A phenylalanine on an early helix of the target lay where two binder helices met its surface, amid a largely hydrophobic site bordered by a charged loop. The target was V-type ATP synthase subunit F from a Candidatus Bathyarchaeota archaeon, and the binder was a three-helix miniprotein of 76 residues.

Target sequence: MPGRIVVIADEETCTLFRLAGIGETYSVADPGEARRIVEQLEKGEDYILALVSERIASSMEGFEDLAVNLKMVTLIAFPDRRGAPTKATDTLREIVKRAIGFEVAV

Starting design: SDDDEDDSKKVVELIRIAVKALRLVIDGGNEDEVKKLLVEYLEVAEELDDPDSSLFFIGLKIILKALEIARKRKNQ

Folding the sequences together gives this model.
């Protein structure tokens, strides 16, 4: 059954996701705090998709080992505004092709 | 400014579609349903005057991950 979606990011990003329909956000600046939050979520009874900004994830020691060993939490790293590609030299289709490796045909 | 406000509304709509894709996958949606949301995402993004927004990539990464999750469930 039910899974939850949570966001672990800076406050601006968390606000964006709250506006977009995710009410459970954790505004952090410290990767240690983010790790503790993930570990607490792992102890719960719900399956969780946890959206973690790449800035926080890259600062977290052992992020990849943590992500592989979690059973209740699935970590999804996403770029925050500062870390995301901002180049406009490609068309939208080219940007998508580079991100997924092929065009969405169907 | 008005320009910043318009970009915020467009970005919120894009992120809303990405969240819908994640919710769909949690609810057991298949790969084809997620692909429909990706198409919708791209159509909304093409209506934006500023396609180089970093926020476009945030939503895109999330939808692509939802697609990956749906695809892996199908192939298990």
């Amino acid at each position: 059954m039910p899974g939850r979606i949570v966001v672990i990011a800076d406050e601006e990003t968390c606000t964006l996701f709250r506006l977009a329909g995710i009410g459970e956000t954790y505004s952090v600046a410290d990767p240690g705090e983010a790790r503790r939050i993930v570990e607490q979520l792992e102890k719960g009874e719900d399956y969780i998709l946890a959206l973690v900004s790449e800035r926080i994830a890259s600062s977290m020691e052992g992020f990849e080992d943590l992500a592989v060993n979690l059973k209740m939490v699935t970590l999804i790293a996403f770029p925050d505004r500062r870390g995301a590609p901002t180049k406009a030299t490609d068309t939208l289709r080219e940007i998508v092709k580079r991100a997924i490796g092929f065009e969405v045909a169907v | 400014s008005d320009d910043d406000e318009d970009d915020s509304k467009k970005v919120v709509e894009l992120i809303r579609i990405a969240v819908k894709a994640l919710r769909l996958v949690i609810d057991g949606g298949n790969e084809d349903e997620v692909k429909k949301l990706l198409v919708e995402y791209l159509e909304v993004a093409e209506e934006l005057d500023d396609p180089d927004s970093s926020l476009f990539f945030i939503g895109l990464k999330i939808i692509l991950k939802a697609l990956e999750i749906a695809r892996k469930r199908k192939n298990q």

All structures and binding effects here were model predictions, and experiments might show otherwise. Each step altered the best design so far, called the incumbent, and was compared with it. Substitutions were always in the binder, and the residues they touched belonged to the target.

## Step 1: Ile62Met + Ile69Ala

On the binder's third helix, Ile62 packed against target Phe17 and Ile69 against Leu49. With both substitutions, predicted affinity fell, and the incumbent stayed. Met62 also reached Leu51, but Ala69 made no steady contact. Uncovering Leu49 may have outweighed that gain, though neither substitution was tested alone.

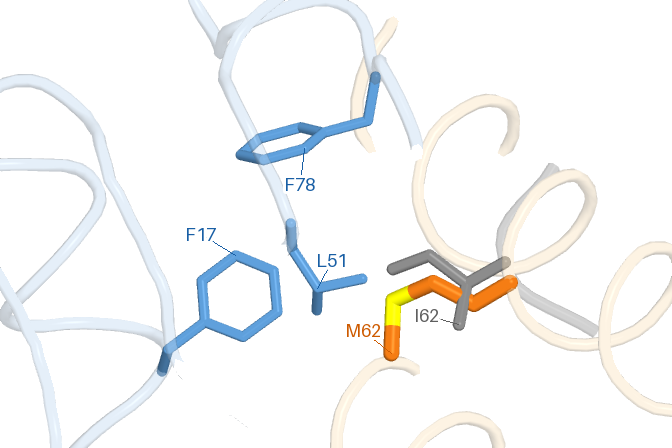
Ile62Met near target Phe17, Leu51 and Phe78, with the old side chain gray, the new one orange and target residues blue. Dashes in these pictures mark polar contacts in a single prediction; the text goes by what most predictions agree on, which may be fewer bonds.

## Step 2: Leu22Ile + Leu55Asp

Leu22, on the first helix, touched target Ile5, Leu49 and Leu51, while Leu55, on the third, lay against Arg81. The model rated the pair as probably neutral, and it was not kept. Ile22 lost Leu51, and Asp55 formed a salt bridge with Arg81. The effects may have cancelled, or both may have been small.

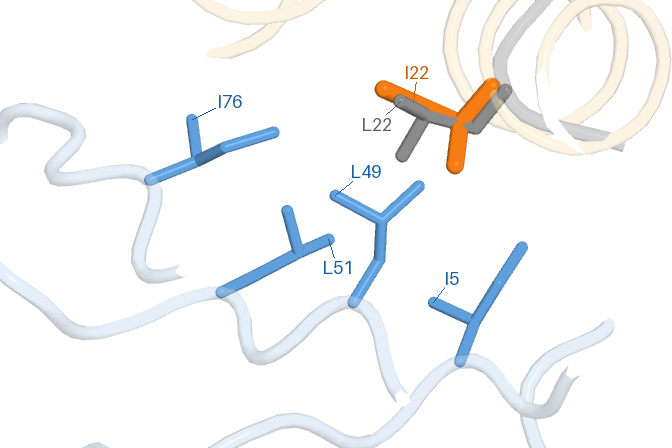
Leu22Ile beside target Ile5, Leu49, Leu51 and Ile76.

## Step 3: Arg16Gln + Glu46Lys

Binder Arg16 hydrogen-bonded to the backbone of target Leu19 and touched Ala20. Glu46, on the second helix, formed a salt bridge with Arg93. With the pair introduced, computed affinity held steady, leaving the incumbent in place. Gln16 retained only Ala20, and Lys46 grazed Val106, so both polar links appeared dispensable.

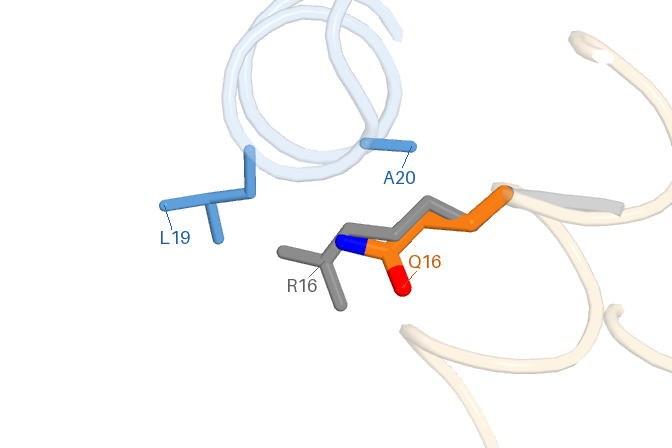
Arg16Gln beside target Leu19 and Ala20.

## Step 4: Ile26Val

Ile26, late in the first helix, covered target Gly3, Ile5 and Leu49. With valine there, predicted affinity stayed about where it was, and isoleucine was retained. Val26 reached the same strand residues, suggesting that the extra carbon added little.

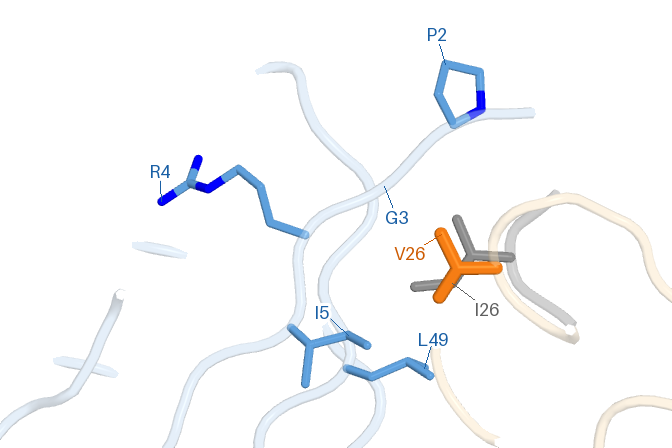
Ile26Val against target Gly3, Ile5 and Leu49.

## Step 5: Phe57Glu + Ile63Met

On the third helix, Phe57 packed against target Pro85 and Ile95, whereas Ile63 had no steady partner. The result was probably a worse binder by prediction, and was discarded. Glu57 only brushed Pro79 and Thr86, Met63 stayed clear of the target, and nearby packing loosened. Replacing an aromatic ring with a charge on a nonpolar surface was the likelier cause.

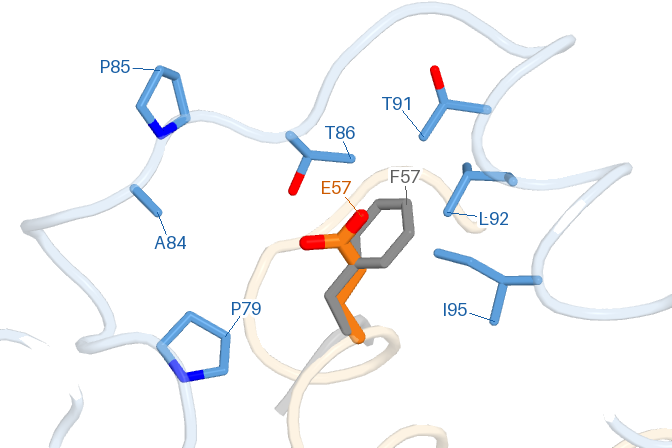
Phe57Glu near target Pro79, Pro85, Thr86 and Ile95.

## Step 6: Phe56Met + Ile58Arg

Binder Phe56 touched target Leu92, and Ile58 rested on Phe78, Pro79 and Asp80. With these substitutions introduced, modelled affinity fell, and the incumbent stood. The complex could not be placed reliably, so the new contacts were unknown. A long, charged arginine may have fitted poorly against Phe78 and Pro79, but this remained conjecture.

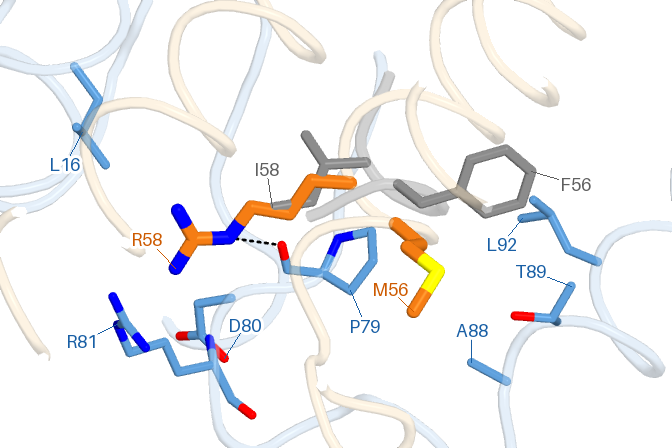
Ile58Arg + Phe56Met near target Pro79, Asp80, Arg81 and Leu92.

## Step 7: Glu46Arg

Binder Glu46 was still paired with target Arg93. With the charge reversed, predicted affinity barely moved, and the substitution was dropped. Arg46 merely skimmed Ala105 and Val106. As in step 3, the salt bridge seemed to be worth little, perhaps because water competes well for such charges.

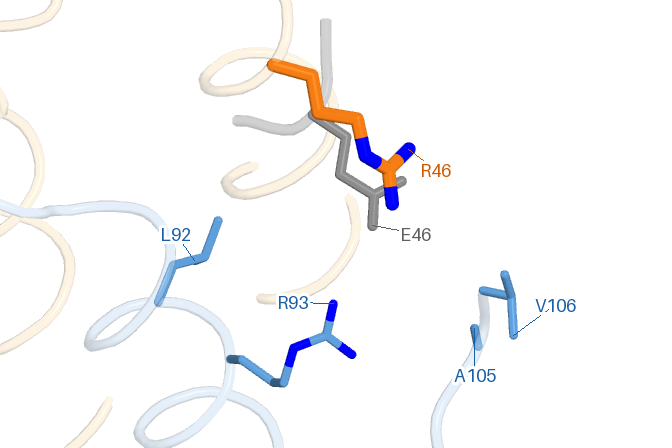
Glu46Arg near target Arg93, Ala105 and Val106.

## Step 8: Val12Leu

Val12, on the first helix, touched target Leu19. The model marked Val12Leu as probably a better binder, and it became the incumbent. Leu12 kept Leu19 and extended to Ala20. The longer side chain plausibly buried more nonpolar surface, and leucine also suits helices better than valine does.

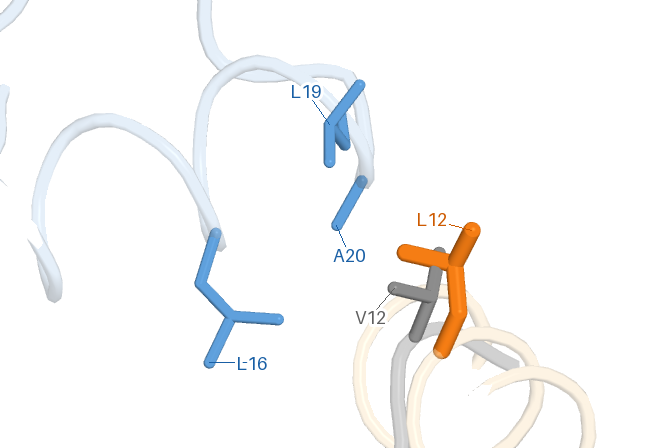
Val12Leu against target Leu16, Leu19 and Ala20.

## Step 9: Ile26Val + Ile62Val

In the new incumbent, Ile26 touched target Gly3, Arg4, Ile5 and Leu49, and Ile62 touched Phe17 and Leu51. With both valines introduced, computed affinity fell, and neither was kept. Val26 lost only Arg4, while Val62 lost Leu51 and scarcely reached Phe17. Since Ile26Val had been neutral earlier, underfilling at position 62 was the likelier explanation.

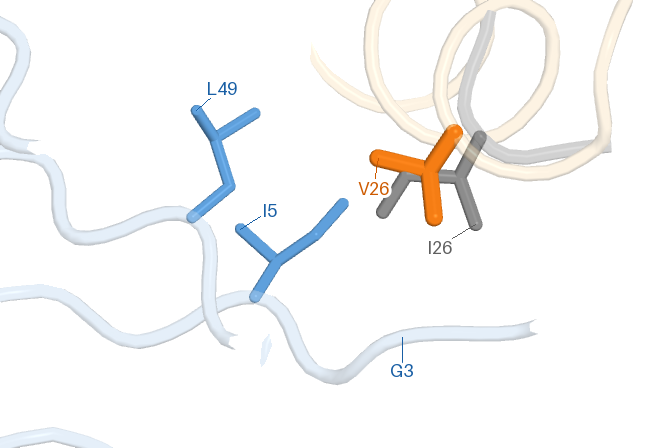
Ile26Val near target Gly3, Ile5 and Leu49, with the old binder laid onto the new pose.

## Step 10: Leu38Thr

Leu38, on the second helix, packed against target Ile100. With threonine there, predicted affinity fell, and leucine stayed. Thr38 still touched Ile100, but the binder shifted, gaining hydrogen bonds to the target loop while losing packing on Leu16, Leu51 and Pro85. The larger, nonpolar leucine may have helped seat the helices.

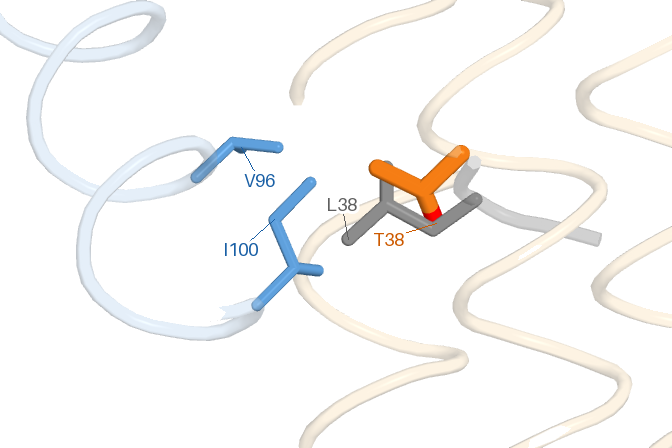
Leu38Thr beside target Val96 and Ile100.

## Step 11: Ser54Asn + Leu55Ile

Binder Ser54 and Leu55, early in the third helix, both lay against target Arg81. The pair was predicted to give a better binder and was carried forward. Asn54 hydrogen-bonded to the backbone of Asp80, and both new residues kept Arg81. An amide suits exposed loop backbone, which may explain the gain, although Ile55 could have contributed.

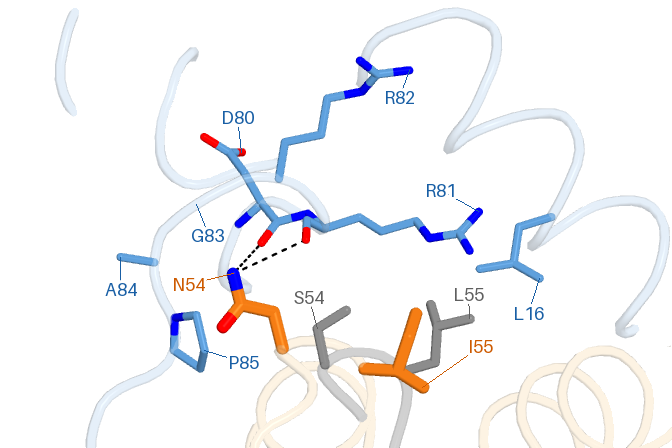
Ser54Asn + Leu55Ile along the target loop around Asp80 and Arg81.

## Step 12: Lys61Glu + Leu67Lys

On the third helix, Lys61 formed a salt bridge with target Glu54, and Leu67 had no steady contact. With the pair introduced, modelled affinity fell sharply, and it was rejected. Glu61 lay against Pro79, and Lys67 grazed Ala99. Repulsion from target Glu54 was one possible cause, and a new charge beside the target's hydrophobic helix was another.

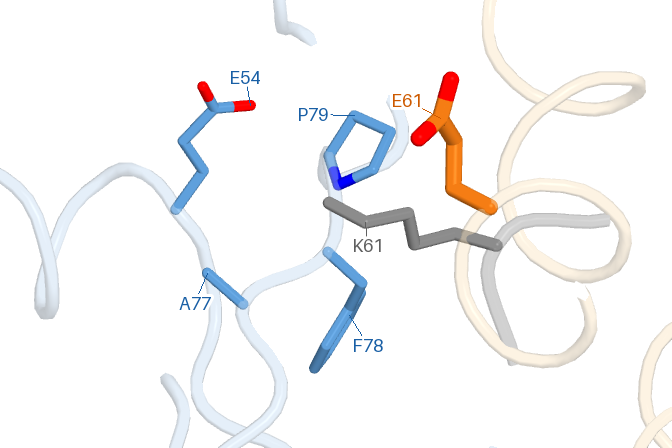
Lys61Glu near target Glu54, Phe78 and Pro79.

## Step 13: Phe56Lys + Lys61Thr

Binder Phe56 by now had no steady partner, while Lys61 still paired with target Glu54. With both replaced, predicted affinity rose, giving a new incumbent. Lys56 packed against Leu92, presumably through its aliphatic stem, and Thr61 lightly touched Ala77, Phe78 and Pro79. The second helix gained contacts with Leu92, Arg93 and Val104 but lost Ile100. Neither substitution could be credited alone, yet losing the Glu54 salt bridge seemed insufficient to explain step 12.

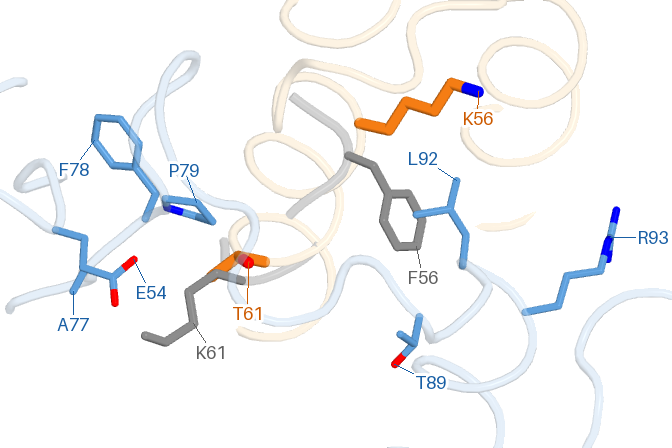
Lys61Thr + Phe56Lys near target Glu54, Pro79 and Leu92.

## Step 14: Arg16Lys + Leu22Ala

Binder Arg16 touched target Ala20 and bonded to the Leu19 backbone, while Leu22 packed against Ile5 and Leu51. The computed verdict was probably a neutral change, so the incumbent remained. Lys16 lost the hydrogen bond, and Ala22 only brushed Ile5 and Leu49. The contacts did not explain why so much trimming was tolerated.

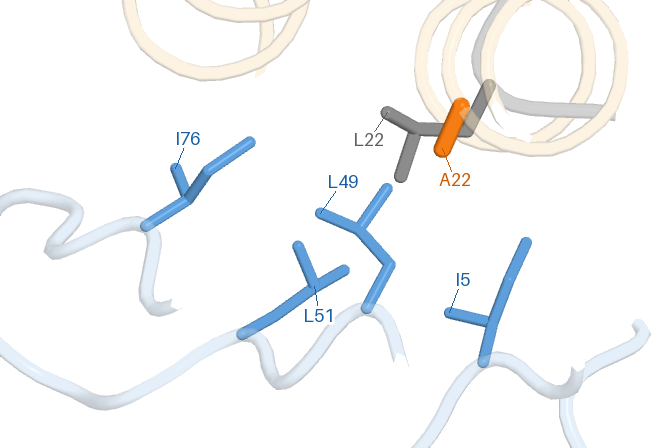
Leu22Ala near target Ile5, Leu49 and Leu51.

## Step 15: Leu12Asn + Ile55Pro

Binder Leu12 covered target Leu19 and Ala20, and Ile55 lay against Arg81. With these substitutions introduced, predicted affinity dropped steeply, and both were discarded. Asn12 kept Leu19 and bonded to its backbone but lost Ala20, while Pro55 had no steady contact. A polar group on a nonpolar patch and a proline constraining the helix could each have been costly.

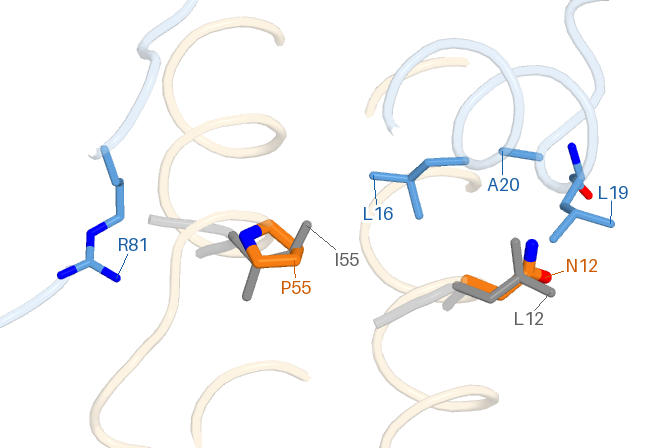
Leu12Asn + Ile55Pro near target Leu19, Ala20 and Arg81.

## Step 16: Asn54Pro

Binder Asn54 touched target Pro79, Arg81 and Pro85, and hydrogen-bonded to the backbones of Asp80 and Arg81. With proline there, modelled affinity fell, so asparagine stayed. Pro54 retained only packing on Arg81. Proline has neither a side-chain amide nor a backbone NH, and the lost hydrogen bonds were a likely cause.

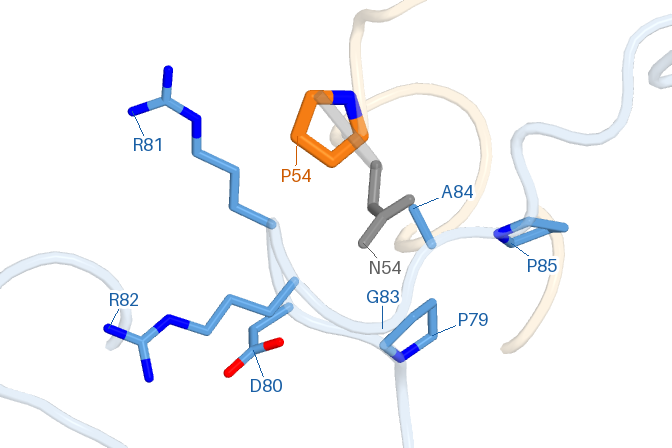
Asn54Pro beside target Pro79, Asp80, Arg81 and Pro85.

## Step 17: Ile15Phe

Ile15, on the first helix, packed against target Leu16, Phe17 and Ala20. The model judged Ile15Phe probably neutral, and it was not adopted. Phe15 kept Leu16 and Phe17 but lost Ala20, and binder Arg16 lost its hydrogen bond. The ring apparently fitted without offering a net benefit.

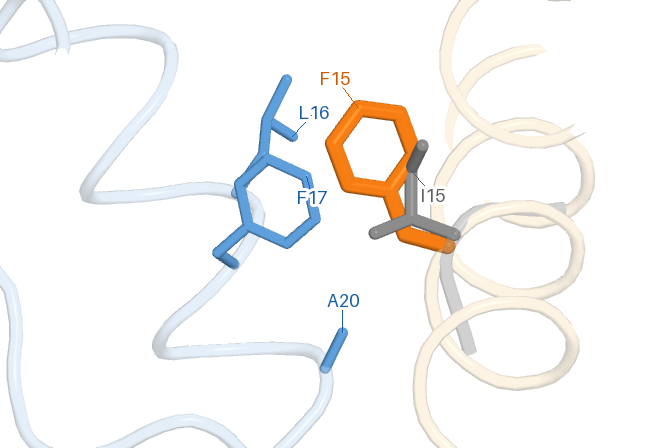
Ile15Phe against target Leu16, Phe17 and Ala20.

## What the predictions favored

The best design carried Val12Leu + Ser54Asn + Leu55Ile + Phe56Lys + Lys61Thr. It was predicted to bind far better than the starting design, with a confidently modelled interface.

Final design: SDDDEDDSKKVLELIRIAVKALRLVIDGGNEDEVKKLLVEYLEVAEELDDPDSNIKFIGLTIILKALEIARKRKNQ

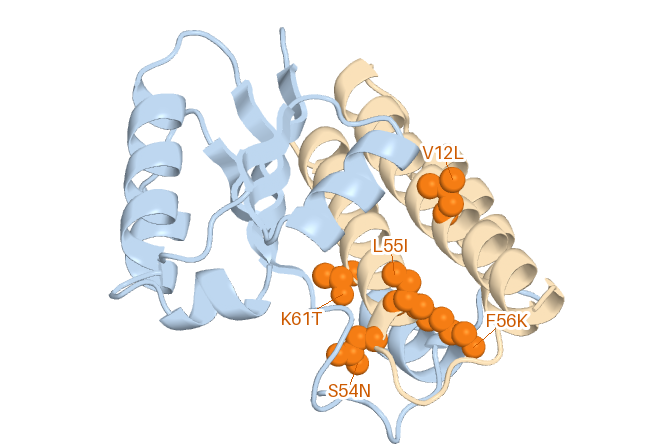
The final complex, with the target pale blue, the binder pale orange and side chains that differ from the start as orange spheres.

The predictions favored broad hydrophobic coverage. That meant leucine at binder position 12 over target Leu19 and Ala20, and nonpolar bulk at 15 and 62 around Phe17. Binder Leu38 and Phe57 against the target's last helix, Ile58 on Phe78 and Pro79, and Ile69 on Leu49 also appeared worth keeping, although only Leu38 was tested alone.

At the target's Asp80 and Arg81, the models preferred a backbone hydrogen-bonding partner, supplied by binder Asn54 alongside Ile55. Lys56 and Thr61 were favored as a pair, while binder positions 16, 22, 26 and 46 tolerated change, and salt bridges seemed to matter little. The predictions argued against proline at 54 and smaller side chains at 38 or 62. More tentatively, since the evidence came from paired substitutions, they disfavored asparagine at 12, proline at 55, charges at 57, 58 or 67, and an acid at 61 facing target Glu54.